# Editing a minibinder against a CBS domain protein

The target is a CBS domain-containing protein from Gammaproteobacteria, and the sequence used may cover just one domain of it.

Target sequence: MTTATEASTSQVPASPSTVADIMVPDVVTLRLEQTLHDGHELMRDHQIRHVPVLDSQGLLVGLLNQKAVLREALRIADEYGTHRLSHYLKQVPLTDVINRDFPQLSADTPLTEAGQLLLARKQGALPILDDGRLVGIVSSVDFVRLAMRLLEPSID

Starting minibinder, 76 residues: MIFKFDLLIFVEQLALFKRYVRRHFGKKSRKRAFKEFMEEYYEPIFDFDEDDYDDLYDLFFGSDDDDDYYRRRRRR

Predicted starting complex, target first:
């Protein structure tokens, strides 16, 4: 053991890890002409809560959040009862309920920057773009998953 | 046991819960009961904060409470 001769130089204080390291790149999406009911079905079938919405050119228009589905479903249930939920959700266009206010982030974005945006914006997911085209999505759940990996003992 | 979450089924359960809450809780307690139900059965997620729960509560419960007094007819 040679501790007196040379201590290892300190590690670089913070190598940025980027969004690419944790983002979901095979993103399930909606087209803008679909309905809120379509969004609900995608969220159920894929067990996801955020779905990017694309225009006819394939460009990102906004994000559909399960909160928006829940809000409309509660309004419908209160007014018409729960047996009419699917019927009325098919009448809600996505353009009425998507969030169009999203930052322009790339796969090279540092995780600390993406994490700060998630905390500041009260949005649970961020779209990741390459020259305007959707290449991935990162969410608060992905950050939790990363934290759990870092906290688990290494076992081979 | 693995269950796929279905939001519309959850909304059906929440509607039943709303009827229970209206019968058994005063106005001050209903919002807390709603938030506890949401936290237990909708699974805590990082997308919701206090303002989100307040907004959903007001959407689903709030106007009903105020409307109880309107069953008296008033000329306008």
């Amino acid at each position: 053991m040679t501790t007196a001769t040379e201590a290892s130089t300190s590690q670089v204080p913070a190598s940025p890890s980027t969004v690419a390291d944790i983002m979901v790149p095979d993103v399930v999406t909606l087209r803008l002409e679909q309905t809120l009911h379509d969004g609900h079905e995608l969220m159920r079938d894929h067990q996801i809560r955020h779905v990017p919405v694309l225009d006819s050119q394939g460009l990102l228009v906004g994000l559909l959040n399960q909160k928006a589905v829940l809000r409309e479903a509660l309004r419908i249930a209160d007014e018409y009862g729960t047996h009419r939920l699917s019927h009325y959700l098919k009448q809600v266009p996505l353009t009425d309920v998507i969030n169009r206010d999203f930052p322009q982030l790339s796969a090279d974005t540092p995780l600390t920057e993406a994490g700060q945006l998630l905390l500041a914006r009260k949005q649970g997911a961020l779209p990741i773009l390459d020259d305007g085209r959707l290449v991935g999505i990162v969410s608060s759940v992905d950050f939790v998953r990363l934290a759990m990996r870092l906290l688990e003992p290494s076992i081979d | 046991m693995i269950f796929k979450f279905d939001l519309l089924i959850f909304v059906e359960q929440l509607a039943l819960f709303k009827r229970y809450v209206r019968r058994h809780f005063g106005k001050k307690s209903r919002k807390r009961a709603f938030k506890e139900f949401m936290e237990e059965y909708y699974e805590p997620i990082f997308d919701f904060d206090e303002d989100d729960y307040d907004d959903l509560y007001d959407l689903f419960f709030g106007s009903d409470d105020d409307d109880d007094y309107y069953r008296r007819r008033r000329r306008r």

All structures and binding outcomes here were computed by a model, not measured.

The site combined a hydrophobic patch with a polar rim. Target residues V69, L70, A73, L74, L85 and L89 formed the patch, while R44, R49, K67, R71, K122 and D78 supplied charges around it, most of them positive. In the starting complex, the binder laid its first and fourth helices against the patch, and its loops and third helix reached toward the rim.

Each variant was made from the best design so far, called the reference, and compared with it. The starting design was the first reference.

## 1. Y42→R

Modeled here was Y42→R, and it appeared to impair binding severely. The binder's tyrosine sat in a loop, resting against target R49, Q66 and L70. It hydrogen-bonded to Q66 and, through its backbone, to R49. Arginine kept no lasting contact, and binder F46 and D49 also lost their packing with target V144 and K122, respectively. A flexible, positive side chain was probably a poor substitute for an aromatic ring on this already basic surface.

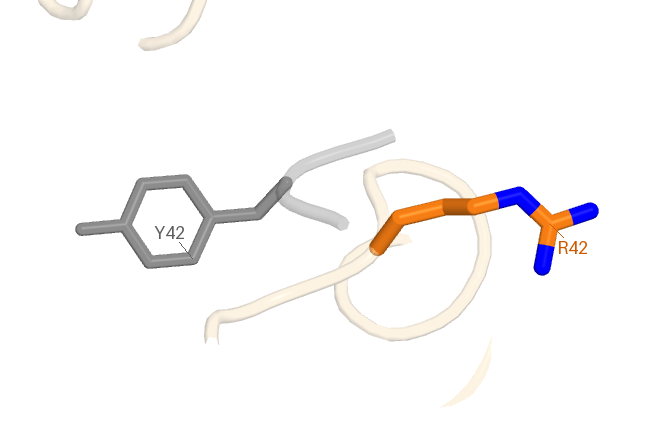
Y42→R with the old binder laid onto the new pose, the old side chain gray and the new one orange; target residues are blue in close-ups, though none is near enough to draw here. These views use one predicted model apiece and draw its polar contacts as dashes; only those that persist from model to model count as bonds in the text.

## 2. Y42→H

By the model's reckoning, the Y42→H variant was a far weaker binder than the reference. Histidine kept a ring in this loop but held none of tyrosine's contacts. Nearby, the backbones of binder P44 and I45 gained hydrogen bonds to target R49, binder F46 traded target S140 and V144 for L70, and binder D47 lost its hydrogen bond to target H50. The smaller, more polar ring may have been unable to span target Q66 and L70.

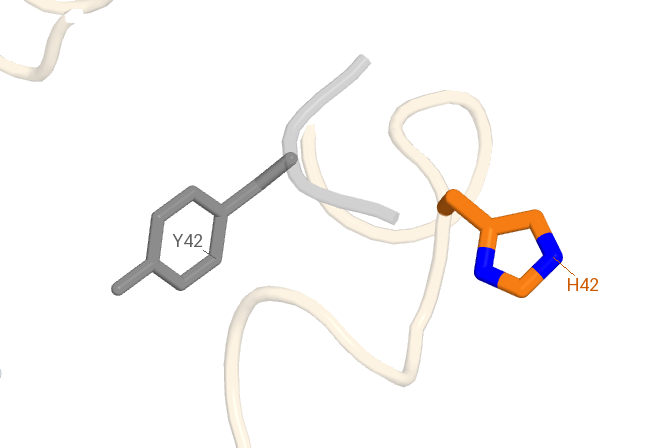
Y42→H with the old binder laid onto the new pose and no target residue near enough to draw.

## 3. I45→A

Per the model, binding after I45→A moved upward relative to the reference. The isoleucine, in the binder's third helix, had leaned on target R49. Alanine had no regular partner, and the hydrogen bond from binder D47 to target H50 disappeared too, so the contacts did not explain the gain. Alanine favors helices more than isoleucine does, which might have helped this segment settle. The edit was carried forward into a new reference.

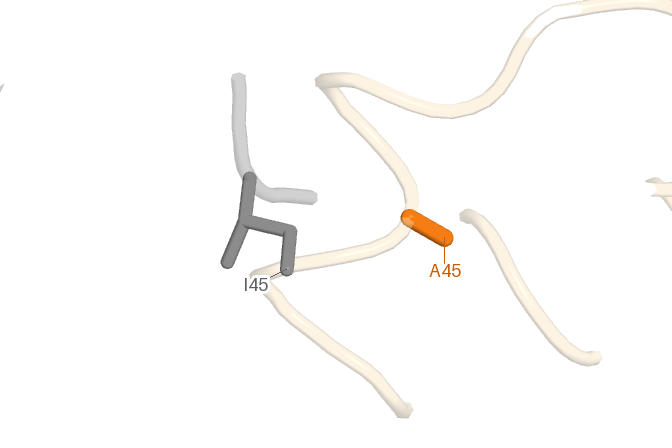
I45→A with the old binder laid onto the new pose and no target residue within drawing range.

## 4. D6→Q

For the D6→Q variant, predicted affinity fell sharply. The aspartate, in the loop before the binder's first helix, had lain against target R44 and formed a salt bridge with it. With glutamine, the model could not place the binder reliably, leaving no new contacts to read. Glutamine is both neutral and longer than aspartate, and either difference could have upset the pairing.

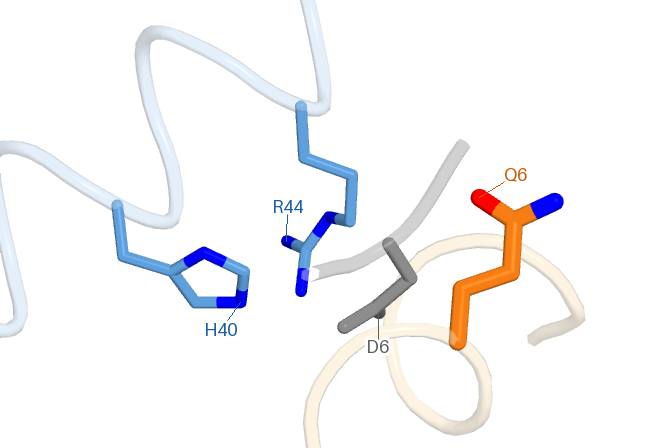
D6→Q beside target H40 and R44.

## 5. L14→I

The short version for L14→I: likely much worse binding. Both side chains reached from the binder's first helix to target L74, and the differences lay elsewhere. Binder Y42 let go of target Q66 and L70, while binder F10, A45 and F46 picked up contacts with target L70, R49 and Q66, respectively. Isoleucine branches closer to the backbone than leucine, and that shape may have shifted the binder's packing enough to dislodge its tyrosine.

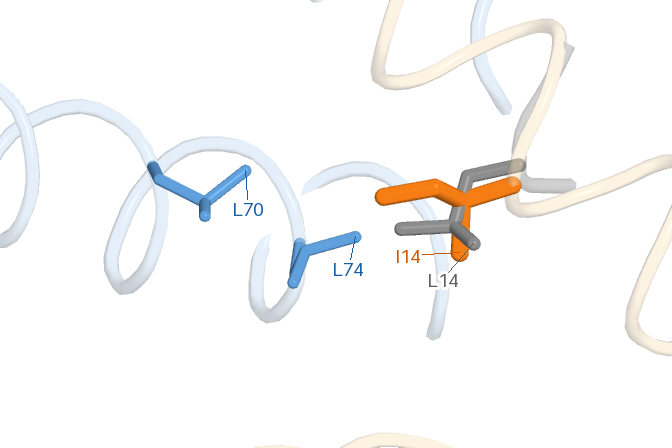
L14→I beside target L70 and L74.

## 6. L59→T

Grafting L59→T onto the reference improved its predicted grip on the target. In the binder's fourth helix, leucine had rested against target R71 and R75. Threonine met target L74 and R75 instead, while binder L14 gave up its own contact with L74. A smaller side chain carrying both a methyl and a hydroxyl plausibly suited this border between the hydrophobic patch and the arginines. The edit joined I45→A in the reference.

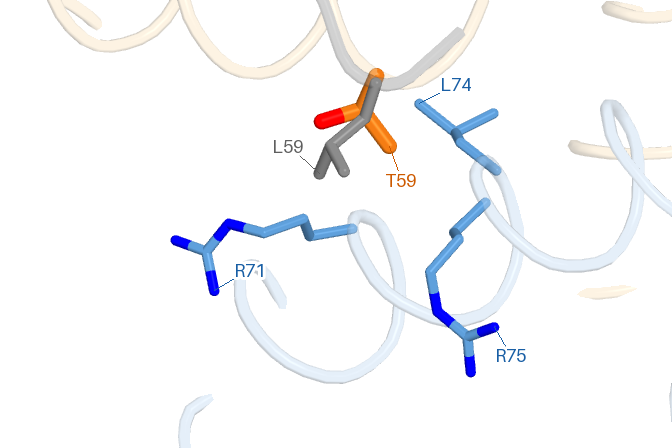
L59→T with target R71, L74 and R75.

## 7. D6→E

When D6→E was modeled, it appeared to impair binding greatly. Glutamate preserved the negative charge that the binder's aspartate had used in its salt bridge with target R44, yet the model found no convincing arrangement for the complex. Charge alone was evidently not enough. Glutamate and glutamine are each a methylene longer than aspartate, suggesting that this loop depended on the short side chain's geometry.

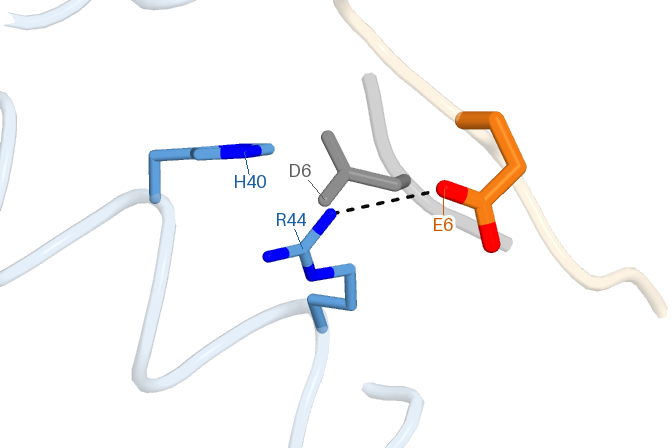
D6→E beside target H40 and R44.

## 8. L8→I

The model judged the L8→I variant about as good a binder as the reference. From the binder's first helix, isoleucine retained leucine's contacts with target H40, L85 and L89 and added S86. Binder F5, F10 and L14 also came against target Q66, L70 and L74, respectively. This part of the patch seemed to accept either hydrophobic shape, but the added contacts brought no clear benefit, and leucine stayed.

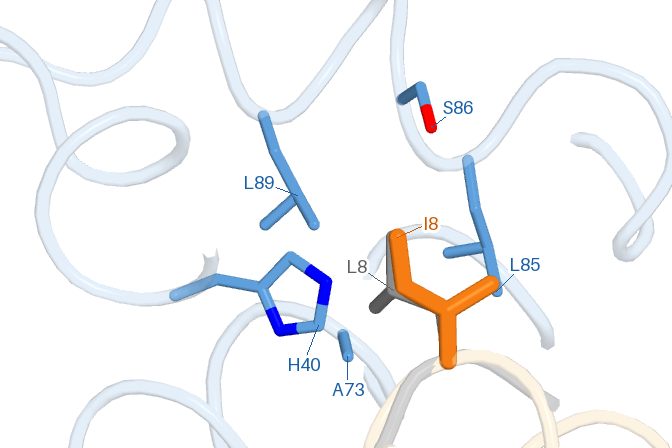
L8→I among target H40, A73, L85, S86 and L89.

## 9. S29→E

After S29→E, computed binding moved neither up nor down to any clear degree. The position lay in the binder's second helix, where neither serine nor glutamate engaged the target consistently. Extra negative charge can complement a basic site, but here it probably had no partner within reach. The edit was not kept.

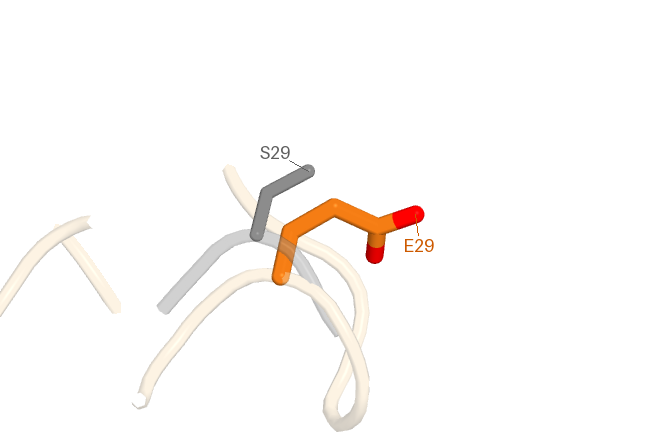
S29→E, with no target residue near enough to draw.

## 10. K18→Y

For the K18→Y variant, modeled affinity dropped steeply. Lysine had extended from the binder's first helix to form a salt bridge with target D78, whereas tyrosine found no stable partner. New contacts from binder F10 to target L70, and from binder F60 to target A77 and D78, did not compensate. The likeliest cost was the charge pair, which a neutral ring could not reproduce.

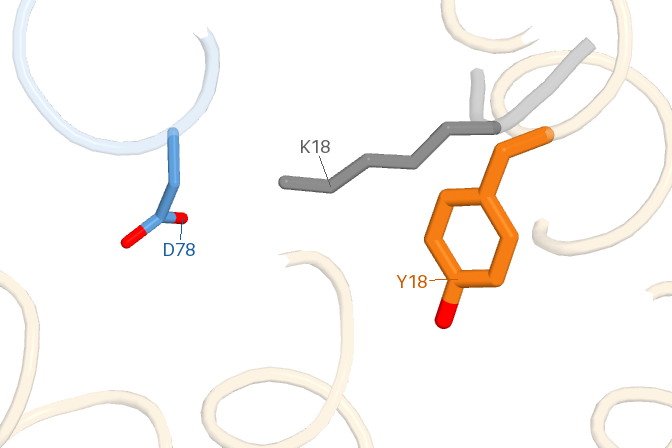
K18→Y beside target D78.

## 11. D47→Q

In short, the prediction for D47→Q was little or no change in binding. In the starting design, this aspartate in the binder's third helix had hydrogen-bonded to target H50 and K67, but in the current reference it only grazed target K122. Glutamine did the same. With so slight a contact, the charge probably contributed little, and the reference kept its aspartate.

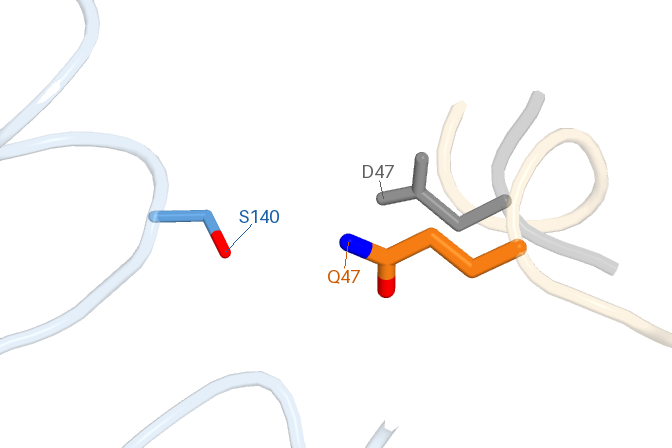
D47→Q beside target S140.

## 12. V11→W

Putting V11→W into the reference greatly loosened its predicted grip. Valine, in the binder's first helix, had nestled among target A73, L74 and L85. With tryptophan, the binder's placement became too uncertain to assign contacts. Both residues are hydrophobic, so size was the probable trouble: a recess that fitted valine may have had no room for an indole ring.

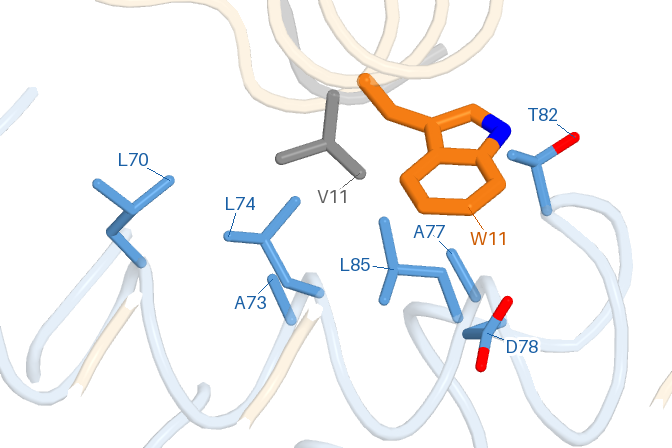
V11→W among target L70, A73, L74, A77, D78, T82 and L85.

## 13. P44→K

The edit modeled next was P44→K, and it appeared to impair binding. Proline, in the binder's third helix, had sat against target R49, which lysine only brushed. The swap exchanged a rigid ring for a flexible chain and brought a positive charge near the target's arginine. Either could have contributed, and this variant did not separate them.

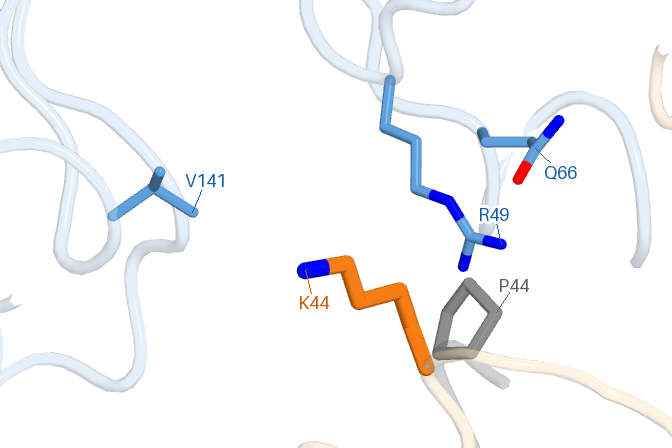
P44→K with target R49, Q66 and V141.

## 14. L7→S

By the model's estimate, the L7→S variant was a much weaker binder than the reference. Leucine, early in the binder's first helix, had pressed against target Q66, V69 and L70. Serine merely skimmed those residues and target H40. Binder L56 also lost target L70, although binder F5, L8 and L14 gained contacts elsewhere. A small polar side chain probably left too much of the hydrophobic patch uncovered.

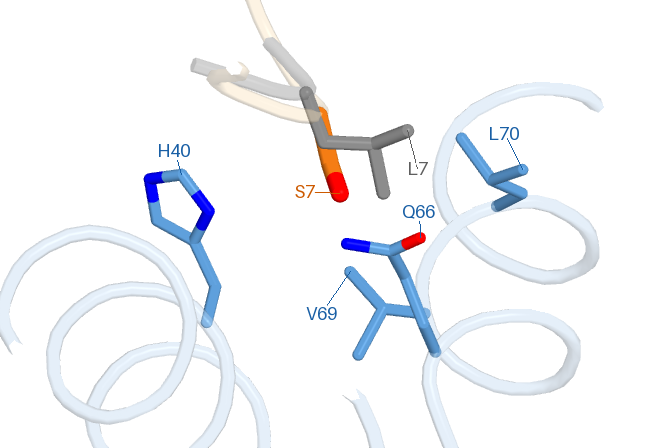
L7→S with target H40, Q66, V69 and L70.

## 15. V21→L

According to the model, binding after V21→L stayed about level with the reference. Although the position belonged to the binder's first helix, neither valine nor leucine made a persistent contact with the target. A modest increase in hydrophobic bulk seemed tolerable there but offered nothing to the interface, so valine remained.

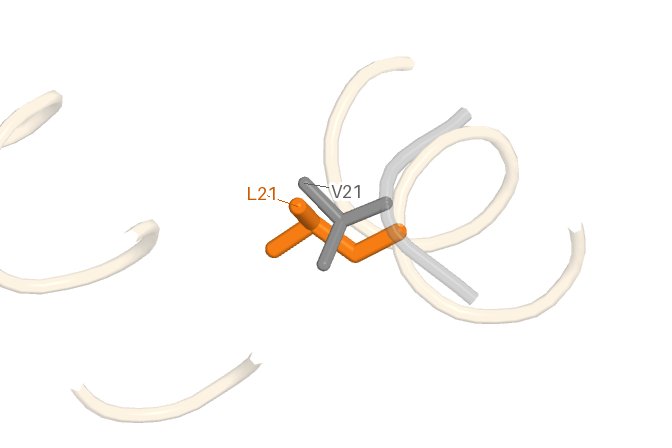
V21→L, with no target residue close enough to appear.

## 16. A15→L

For the A15→L variant, expected affinity fell a long way. Alanine, in the binder's first helix, had made glancing contact with target T82, and leucine made similarly faint contact with target A77 and T82. Farther off, binder K4 lost its hydrogen bond to the backbone of target D45, and binder D49 lost its salt bridge with target K122. The extra bulk may have nudged the binder out of position, though the local contacts showed no clear cause.

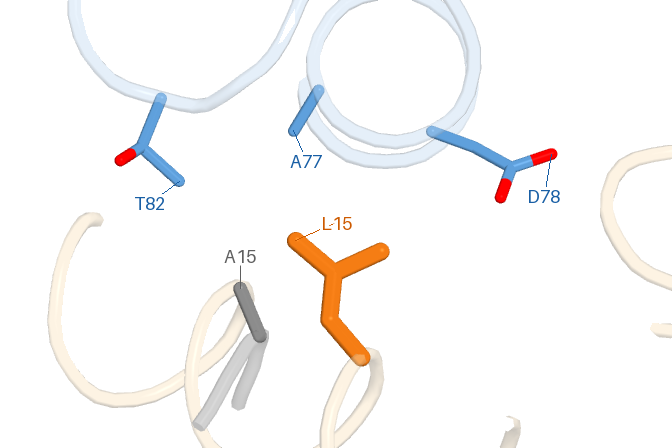
A15→L with target A77, D78 and T82.

## 17. K4→L

The brief forecast for K4→L: much worse binding. In the binder's opening loop, lysine had hydrogen-bonded to the backbone of target D45 and lain along target Q47. Leucine held neither contact. The backbone hydrogen bond from binder F5 to target Q47 went too, as did the salt bridge from binder E43 to target R49. Leucine's side chain cannot donate a hydrogen bond, so the loop probably lost a tether.

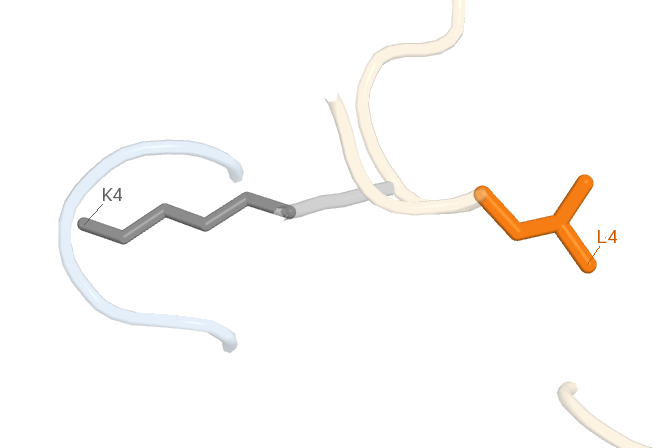
K4→L with the old binder laid onto the new pose and no target residue near enough to draw.

## 18. Y42→H

Grafting Y42→H onto the reference, now carrying I45→A and L59→T, greatly loosened its modeled grip. The binder's loop tyrosine had hydrogen-bonded to target Q66 and rested against Q66 and L70, and histidine again sustained none of this. Binder P44 lost target R49, while binder F46 and F60 gained target Q66 and D78, respectively. The same outcome in both backgrounds supported the idea that this position needed tyrosine's reach.

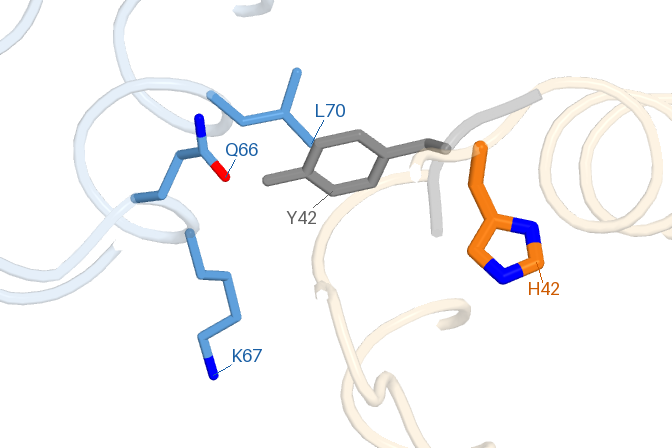
Y42→H with target Q66, K67 and L70.

## The final design

The best design carried I45→A and L59→T. It was predicted to bind far better than the starting design, and the model was confident in its interface.

Final sequence: MIFKFDLLIFVEQLALFKRYVRRHFGKKSRKRAFKEFMEEYYEPAFDFDEDDYDDLYDTFFGSDDDDDYYRRRRRR

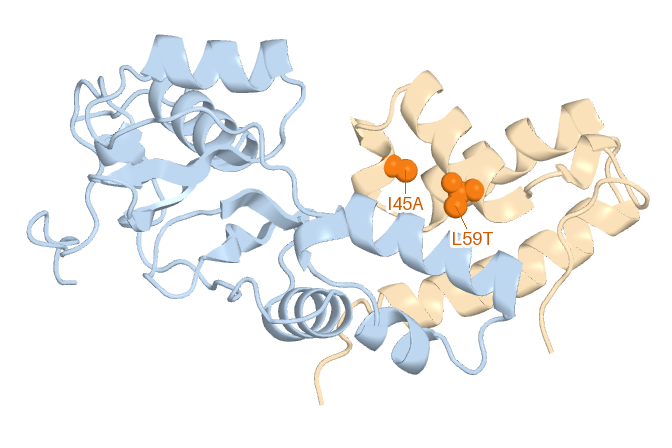
The whole final complex, with the target pale blue, the binder pale orange and the side chains changed by I45→A and L59→T as orange spheres.

## What this target wants from a binder

The predictions favor well-fitted hydrophobic side chains over the target's patch, supplied here by binder L7, L8, V11, F48, L56 and F60. Position 7 preferred leucine to a small polar residue, position 11 preferred compact valine to tryptophan, and position 8 accepted leucine or isoleucine. Nearby, isoleucine at binder position 14 and leucine at 15 are best avoided. Binder position 42 favored tyrosine, which could both cover target L70 and hydrogen-bond to target Q66, over arginine or histidine.

Around the rim, the predictions favor specific polar partners: binder K4 for the backbone of target D45, binder D6 for target R44, and binder K18 for target D78. Even glutamate could not stand in for that aspartate. Binder E43, D49, D52 and D55 paired with target R49, K122, K67 and R71, respectively, although these acids, like binder F48, L56 and F60, were never edited.

The predicted gains came from smaller side chains, alanine at binder position 45 and threonine at 59, while edits at 21, 29 and 47 made little difference. Overall, the model favors keeping those two small residues and binder P44, preserving the polar anchors, and avoiding extra bulk where the first helix meets the target.